A binder for this site on a DUF4326 domain-containing protein from Actinomycetes faced a mixed chemical problem. The target's strands and loops placed hydrophobic side chains among charges and backbone polar groups. Covering the former is generally favorable, whereas burying the latter costs energy unless new partners replace the displaced water.

Target sequence: MSPTATNPPGMTRCRCICPNGCDCGCTCPAVIELRAEQAARRAANGGPIRIQRKRIPGWRKPEGAVYVGRGSRWGNPYRLGDTQVRMPGIDGSEWQHEGRLGKTSGQQHAFVHPDKTITWHLVHDATAEQVIELYRRWLTGRPELLAVAREQLAGRDLMCWCPLPEPGQPDHCHAAHLITLANAPKENPPA

Starting minibinder: QESFEEMFMRIMKQFIEDFKNLLEKARRRIKRGDKDAKYEFRRDMIEFFKEHFTIFEALLAQA

This is the structural model for those sequences.
Amino acid sequence: MSPTATNPPGMTRCRCICPNGCDCGCTCPAVIELRAEQAARRAANGGPIRIQRKRIPGWRKPEGAVYVGRGSRWGNPYRLGDTQVRMPGIDGSEWQHEGRLGKTSGQQHAFVHPDKTITWHLVHDATAEQVIELYRRWLTGRPELLAVAREQLAGRDLMCWCPLPEPGQPDHCHAAHLITLANAPKENPPA
Amino acid sequence: QESFEEMFMRIMKQFIEDFKNLLEKARRRIKRGDKDAKYEFRRDMIEFFKEHFTIFEALLAQA
Repeated sequence: MSPTATNPPGMTRCRCICPNGCDCGCTCPAVIELRAEQAARRAANGGPIRIQRKRIPGWRKPEGAVYVGRGSRWGNPYRLGDTQVRMPGIDGSEWQHEGRLGKTSGQQHAFVHPDKTITWHLVHDATAEQVIELYRRWLTGRPELLAVAREQLAGRDLMCWCPLPEPGQPDHCHAAHLITLANAPKENPPA
Repeated sequence: QESFEEMFMRIMKQFIEDFKNLLEKARRRIKRGDKDAKYEFRRDMIEFFKEHFTIFEALLAQA
């Protein structure tokens, strides 16, 4: 026996899976539950949230949300699986972006300094955490782009393809960090 | 302390391994039809050899 032989009172059949962008006025339990989950996430976050864009029939972008994934000006130029780091960095840091091509992951690689000395650095495929940190550094180095982000993205939910993390787990998507950066209080200028 | 010959052989081994890696990456991009793959491969090969020429030049100056 199908448990859906009849809809409960007050429920309509709805093909919408996007609670923020749906114009159907849906009251089905799945949509209500999703809206409640998003409201809880906004309350916990104290502001806008990251939304996963989906490739499902009927899915529509929530009103007011902005796509910030690949292909947009906000996309992370550093791709997991395509990005490497060197350790230590040539500047003495713990690690830095390895932009030289062809490096075999997990091996020491020579670096020639301007004074012609050679040092050795472990090259590794970047972790998700390192990719996000590189994104943060990339934005920090572009104060004009960060200013546009604060102007255009503050207060708005941000959307990308990345899966949402399990509850209580950190979100390693660049869009989550972009929310933080766009909505952060402006820091005092250096002296 | 590593001798000149040991360092040279390590850098040469590294160069061979990295060269293979670069070729494999380009092969995968071309096979999947990436329209920029041939142009980027040509650019990347030039950059790769420039880098390694600099490394070998610095190493030989220490001999």

All structures here were computed, so every binding effect is a prediction rather than a measurement.

The binder had 63 residues, and all higher residue numbers below belong to the target. Initially, binder helix 1 lay against target Trp120, His109 and the Gly102 to Thr104 loop, while helix 2 reached Arg100, Leu101, Lys103, Val112 and Ile118. Each candidate was made from the incumbent, the best design up to that point.

## Candidate 1: positions 7 and 14

M7Q+Q14N was predicted to bind more tightly than the starting design. On helix 1, Met7 had only grazed target Trp120, whereas Gln7 rested against it. Asn14, one methylene shorter than glutamine, stayed against His109 and added a hydrogen bond to the Gln108 backbone. Either gain may have outweighed binder Asp18's lost packing with Lys103 and hydrogen bond to His109. Both substitutions were carried forward.

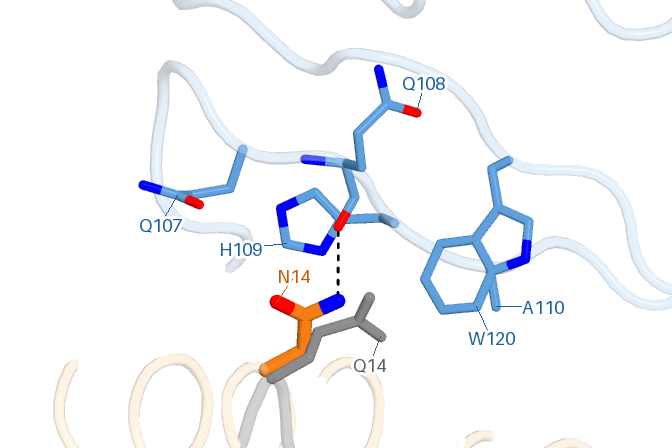
Q14N near target Gln108, His109 and Trp120, with the old side chain gray, the new one orange and target residues blue. These views use one predicted model apiece and draw its polar contacts as dashes; only those that persist from model to model count as bonds in the text.

## Candidate 2: positions 13 and 22

With K13R+L22A, the complex was expected to be less stable than the incumbent's. Position 13 gave up only a marginal contact with target Gln107. Leu22 had covered Leu101 and Gly102, which alanine failed to reach, and neighboring binder Asn21 also let go of Gly102. Uncovering this loop seemed the likelier cost, and the pair was dropped.

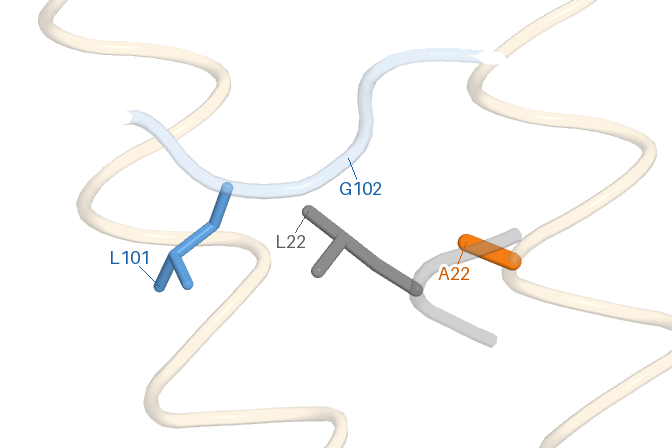
L22A beside target Leu101 and Gly102.

## Candidate 3: positions 55 and 58

For I55V+A58S, predicted affinity fell. Both helix 2 positions kept their target partners, Ala110 and Val112 for residue 55, and Val112 and Ile118 for residue 58, so the contacts did not explain the decline. Perhaps smaller valine and polar serine suited this hydrophobic patch less well. The incumbent stayed.

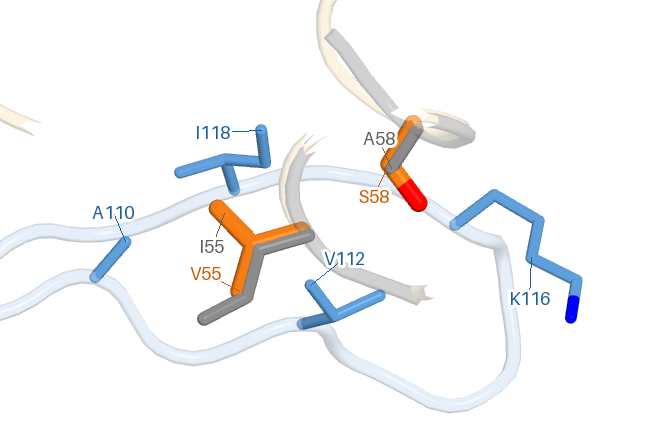
I55V+A58S with target Ala110, Val112 and Ile118.

## Candidate 4: positions 22 and 55

L22A+I55F was predicted to bind far more loosely than the incumbent. Ala22 again lost target Leu101 and only brushed Gly102. Phe55 retained isoleucine's partners and added Phe111, but an extra contact need not mean a better fit. The cost could not be divided between the substitutions, and neither was kept.

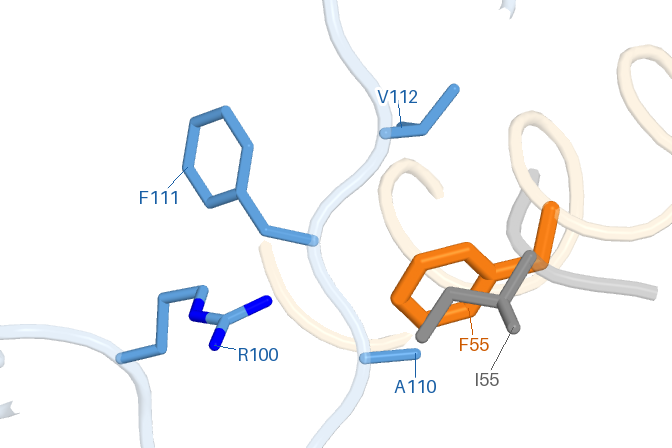
I55F against target Ala110, Phe111 and Val112.

## Candidate 5: positions 32 and 38

Given R32S+K38V, the modeled complex was about as stable as before. Neither position, one on each helix, engaged the target consistently with either side chain, which probably explained why removing two positive charges mattered little. The incumbent was retained.

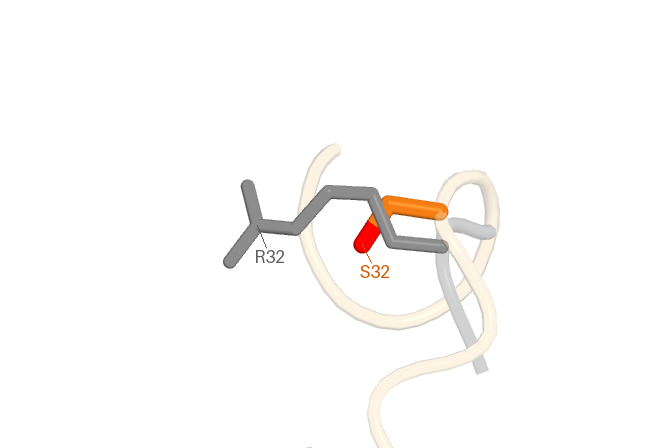
R32S, with no target residue near enough to draw.

## Candidate 6: positions 18 and 22

Predicted affinity for D18N+L22Q was severely compromised. Neutral Asn18 formed hydrogen bonds with target Thr104 and His109 but surrendered aspartate's salt bridge to Lys103. Polar Gln22 kept Gly102 but lost Leu101, and binder Asn21 detached from Gly102. Losing both charge pairing and hydrophobic cover on one loop plausibly explained the result. The pair was discarded.

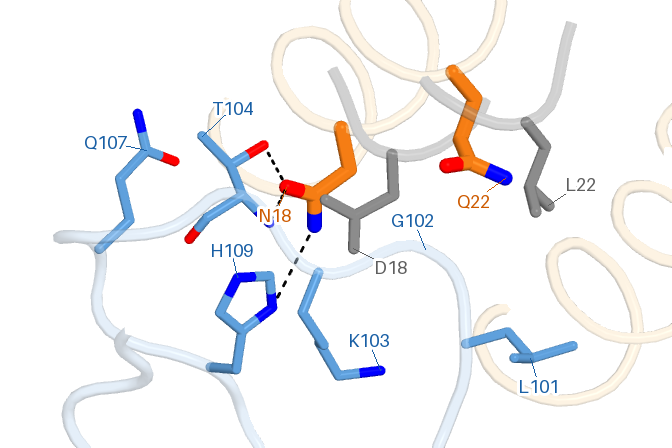
D18N+L22Q along target Leu101 to Thr104 and His109.

## Candidate 7: positions 10 and 21

R10Q+N21L was predicted to bind more tightly than the incumbent. Gln10 lay against target Trp120 as arginine had, and binder Gln7 gained a hydrogen bond to that tryptophan. Leu21 exchanged asparagine's hydrogen bonds to Gly102 and Thr104 for packing across Leu101, Gly102 and Lys103. Binder Asp18 lost its salt bridge but regained its His109 hydrogen bond. Nonpolar cover of the loop may have helped, although neither substitution was tested alone. This became the incumbent.

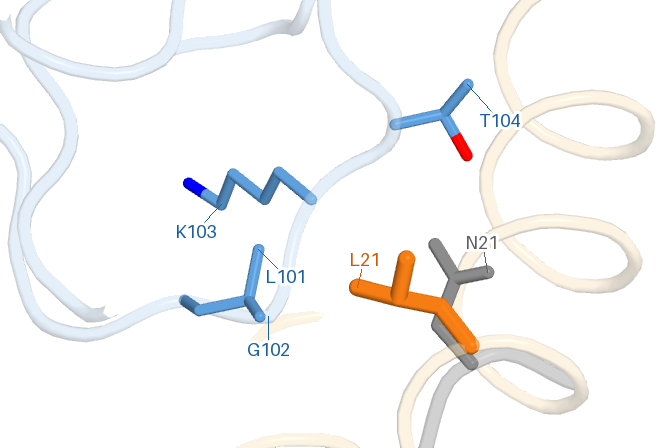
N21L beside target Leu101, Gly102, Lys103 and Thr104.

## Candidate 8: positions 21 and 25

With L21Y+K25R, the complex was expected to lose stability. Tyr21 lacked leucine's contact with target Lys103. Arg25 preserved the salt bridge to Asp82, but lost lysine's hydrogen bond to the Leu101 backbone and brought positive charge near Arg100. Poorer fit or repulsion could have been responsible, and the incumbent stood.

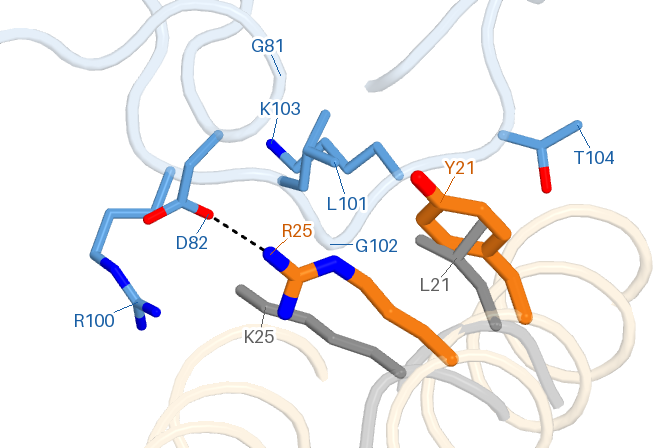
L21Y+K25R near target Asp82 and Arg100 to Lys103.

## Candidate 9: positions 18 and 51

For D18P+E51K, computed affinity dropped sharply. Proline, which tends to disrupt helices, removed Asp18's hydrogen bonds to target Thr104 and His109, and binder Leu21 came off the loop. On helix 2, charge reversal erased Glu51's salt bridge to Lys103. Both changes looked damaging, and neither was retained.

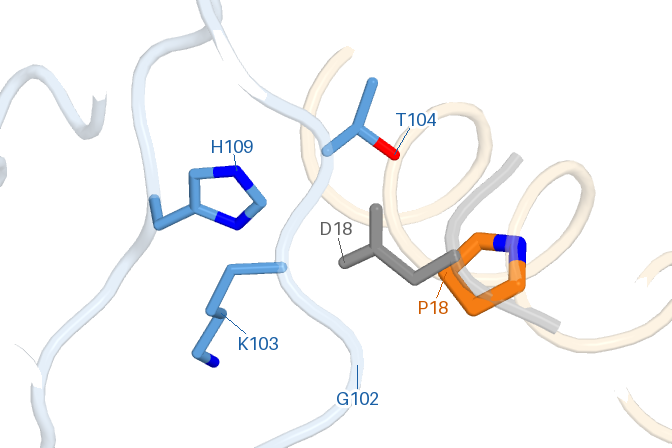
D18P near target Gly102, Thr104 and His109.

## Candidate 10: positions 7 and 14

Q7F+N14K came out far looser than the incumbent in the prediction. Although aromatic, Phe7 made no lasting contact with target Trp120, and binder Gln10 and Ile11 lost that ring too. Lys14 bonded to Gln107 instead of engaging Gln108 and His109. This end of helix 1 had apparently lost its seating, and the pair was rejected.

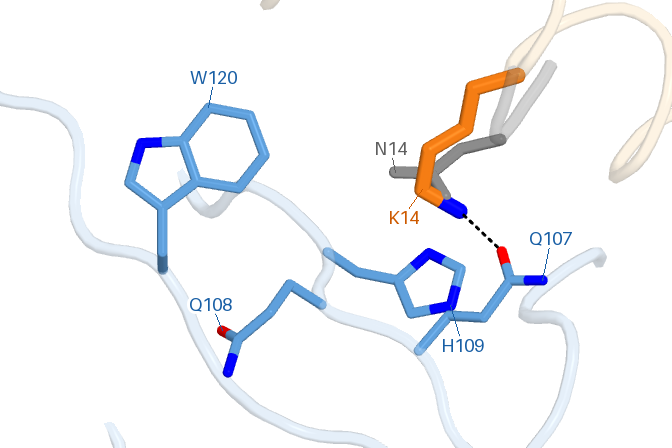
N14K among target Gln107, Gln108, His109 and Trp120.

## Candidate 11: positions 21 and 55

Once the binder acquired L21W+I55R, the modeled complex was less stable. Bulky Trp21 kept only target Leu101 among leucine's partners. Arg55 maintained its packing and bonded to the Ala110 backbone, but approached the like charge of Lys103. The new bond presumably could not offset repulsion and reduced loop coverage. The incumbent remained.

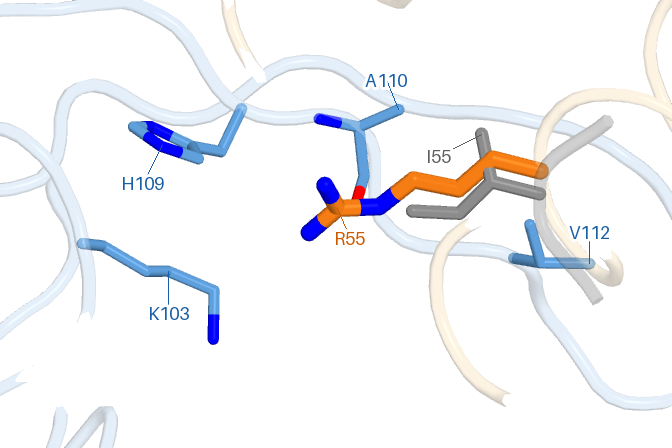
I55R near target Lys103, Ala110 and Val112.

## Candidate 12: positions 10 and 43

Predicted affinity for Q10S+R43Q was reduced. Replacing Arg43 on helix 2 removed a likely repulsion from target Arg100, leaving no stable contact. Ser10 still touched Trp120, but binder Gln7 lost its hydrogen bond there, and Leu21 and Leu22 lost some loop packing. These losses may have outweighed the electrostatic relief, and the pair was dropped.

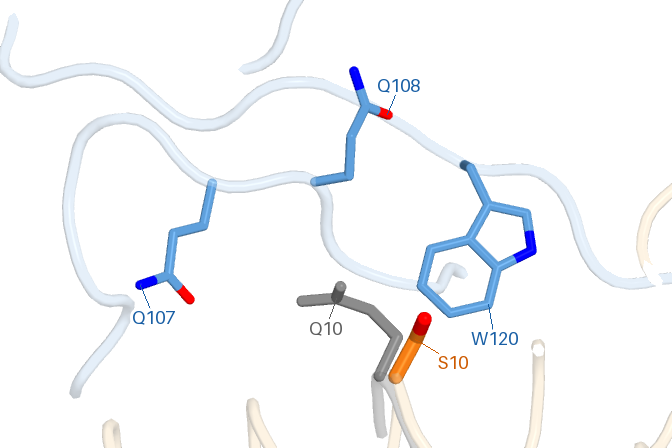
Q10S near target Gln107, Gln108 and Trp120.

## Candidate 13: positions 13 and 58

K13T+A58I was predicted to loosen binding. Shorter Thr13 lost lysine's hydrogen bond to target Gln107. Ile58 added Lys116 to alanine's partners, yet binder Leu21 shifted toward Thr104 and Lys25 lost its salt bridge to Asp82. Extra bulk may have displaced the binder, though this was not isolated. Neither substitution was kept.

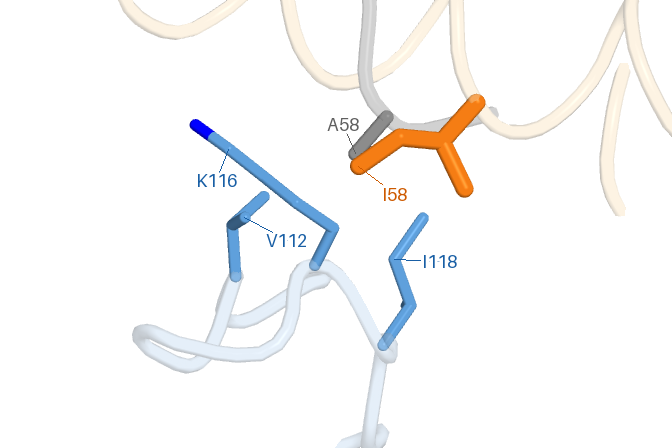
A58I against target Val112, Lys116 and Ile118.

## Candidate 14: positions 10 and 47

With Q10V+E47R, a less stable complex was expected. Val10, like serine, touched target Trp120 while binder Gln7's hydrogen bond disappeared. On helix 2, Arg47 traded glutamate's salt bridge with Arg100 for contact with Leu101, probably a poor exchange beside a positive charge. The incumbent held.

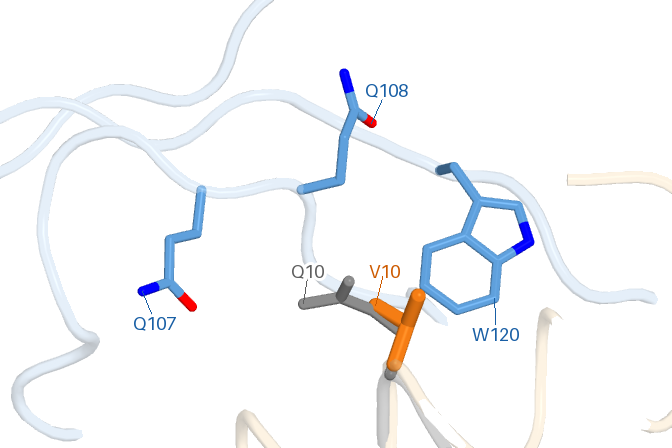
Q10V beside target Gln107, Gln108 and Trp120.

## Candidate 15: positions 18 and 43

For D18E+R43H, modeled affinity declined. His43 no longer placed a like charge near target Arg100, and Glu18 formed a salt bridge with that arginine. However, the longer acid lost the Thr104 hydrogen bonds, and binder Leu21 and Leu22 lost loop contacts. This suggested that reach mattered at position 18 even with charge conserved. The pair was set aside.

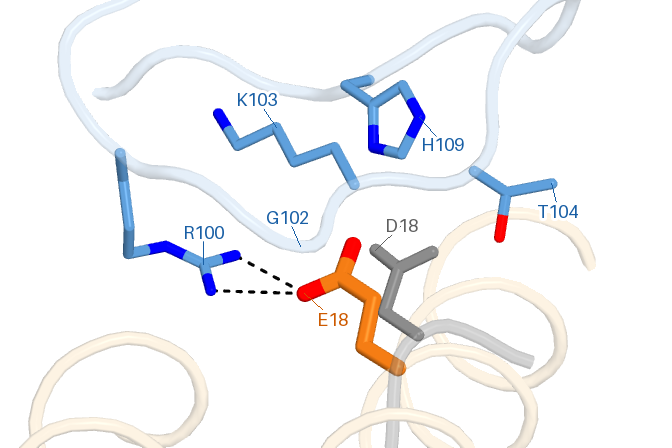
D18E among target Arg100, Lys103, Thr104 and His109.

## Candidate 16: positions 11 and 47

I11D+E47R was predicted to bind more loosely than the incumbent. Ile11 had rested on target Trp120, which charged Asp11 scarcely reached. Arg47 touched Leu101 and bonded to the Gly99 backbone, but again forfeited the Arg100 salt bridge. Either loss could have explained the result, and neither substitution was adopted.

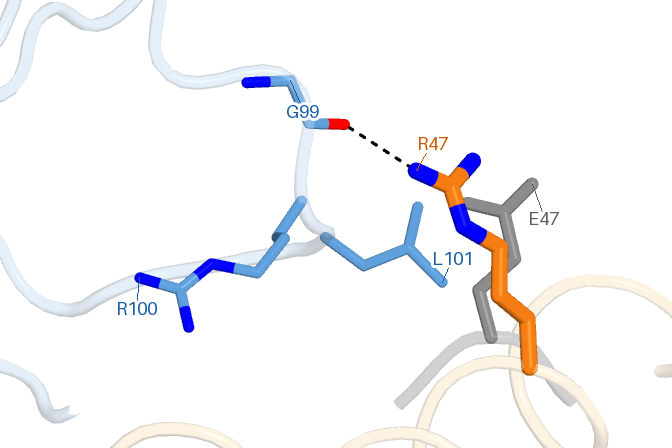
E47R near target Gly99, Arg100 and Leu101.

## What the predictions favored

The best design was candidate 7, carrying M7Q+R10Q+Q14N+N21L. It was predicted to bind far better than the start, with a confidently modeled interface.

Final sequence: QESFEEQFMQIMKNFIEDFKLLLEKARRRIKRGDKDAKYEFRRDMIEFFKEHFTIFEALLAQA

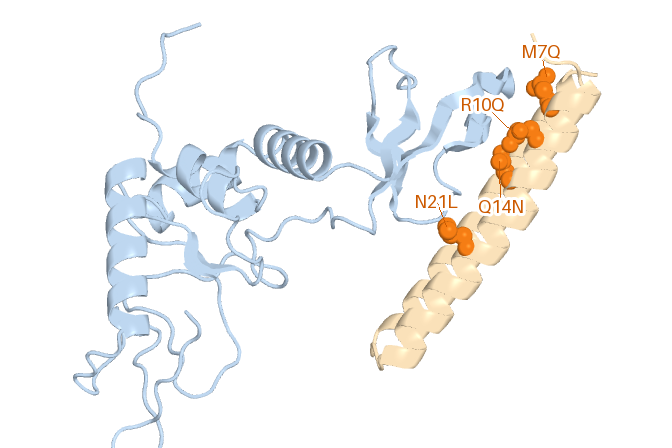
The final complex, with the target pale blue, the binder pale orange and side chains changed from the start as orange spheres.

Because substitutions came in pairs, preferences at single positions remained inferences. On binder helix 1, the predictions favored Gln7, Gln10 and hydrophobic Ile11 around target Trp120, with Lys13 and Asn14 bonding to Gln107 and the Gln108 backbone. Near the loop, they favored short, acidic Asp18 for Thr104 and His109, leucines at 21 and 22 for nonpolar cover, and Lys25 opposite Asp82.

On helix 2, they favored acids at 44, 47 and 51 facing target Arg100 and Lys103, followed by Thr54, Ile55, small Ala58 and Leu59 over the patch of Ala110, Val112 and Ile118. They argued against aromatics at binder positions 7, 21 and 55, charge at 11 or 14, replacing Asp18 or Leu22, and positive side chains at 47, 51 or 55.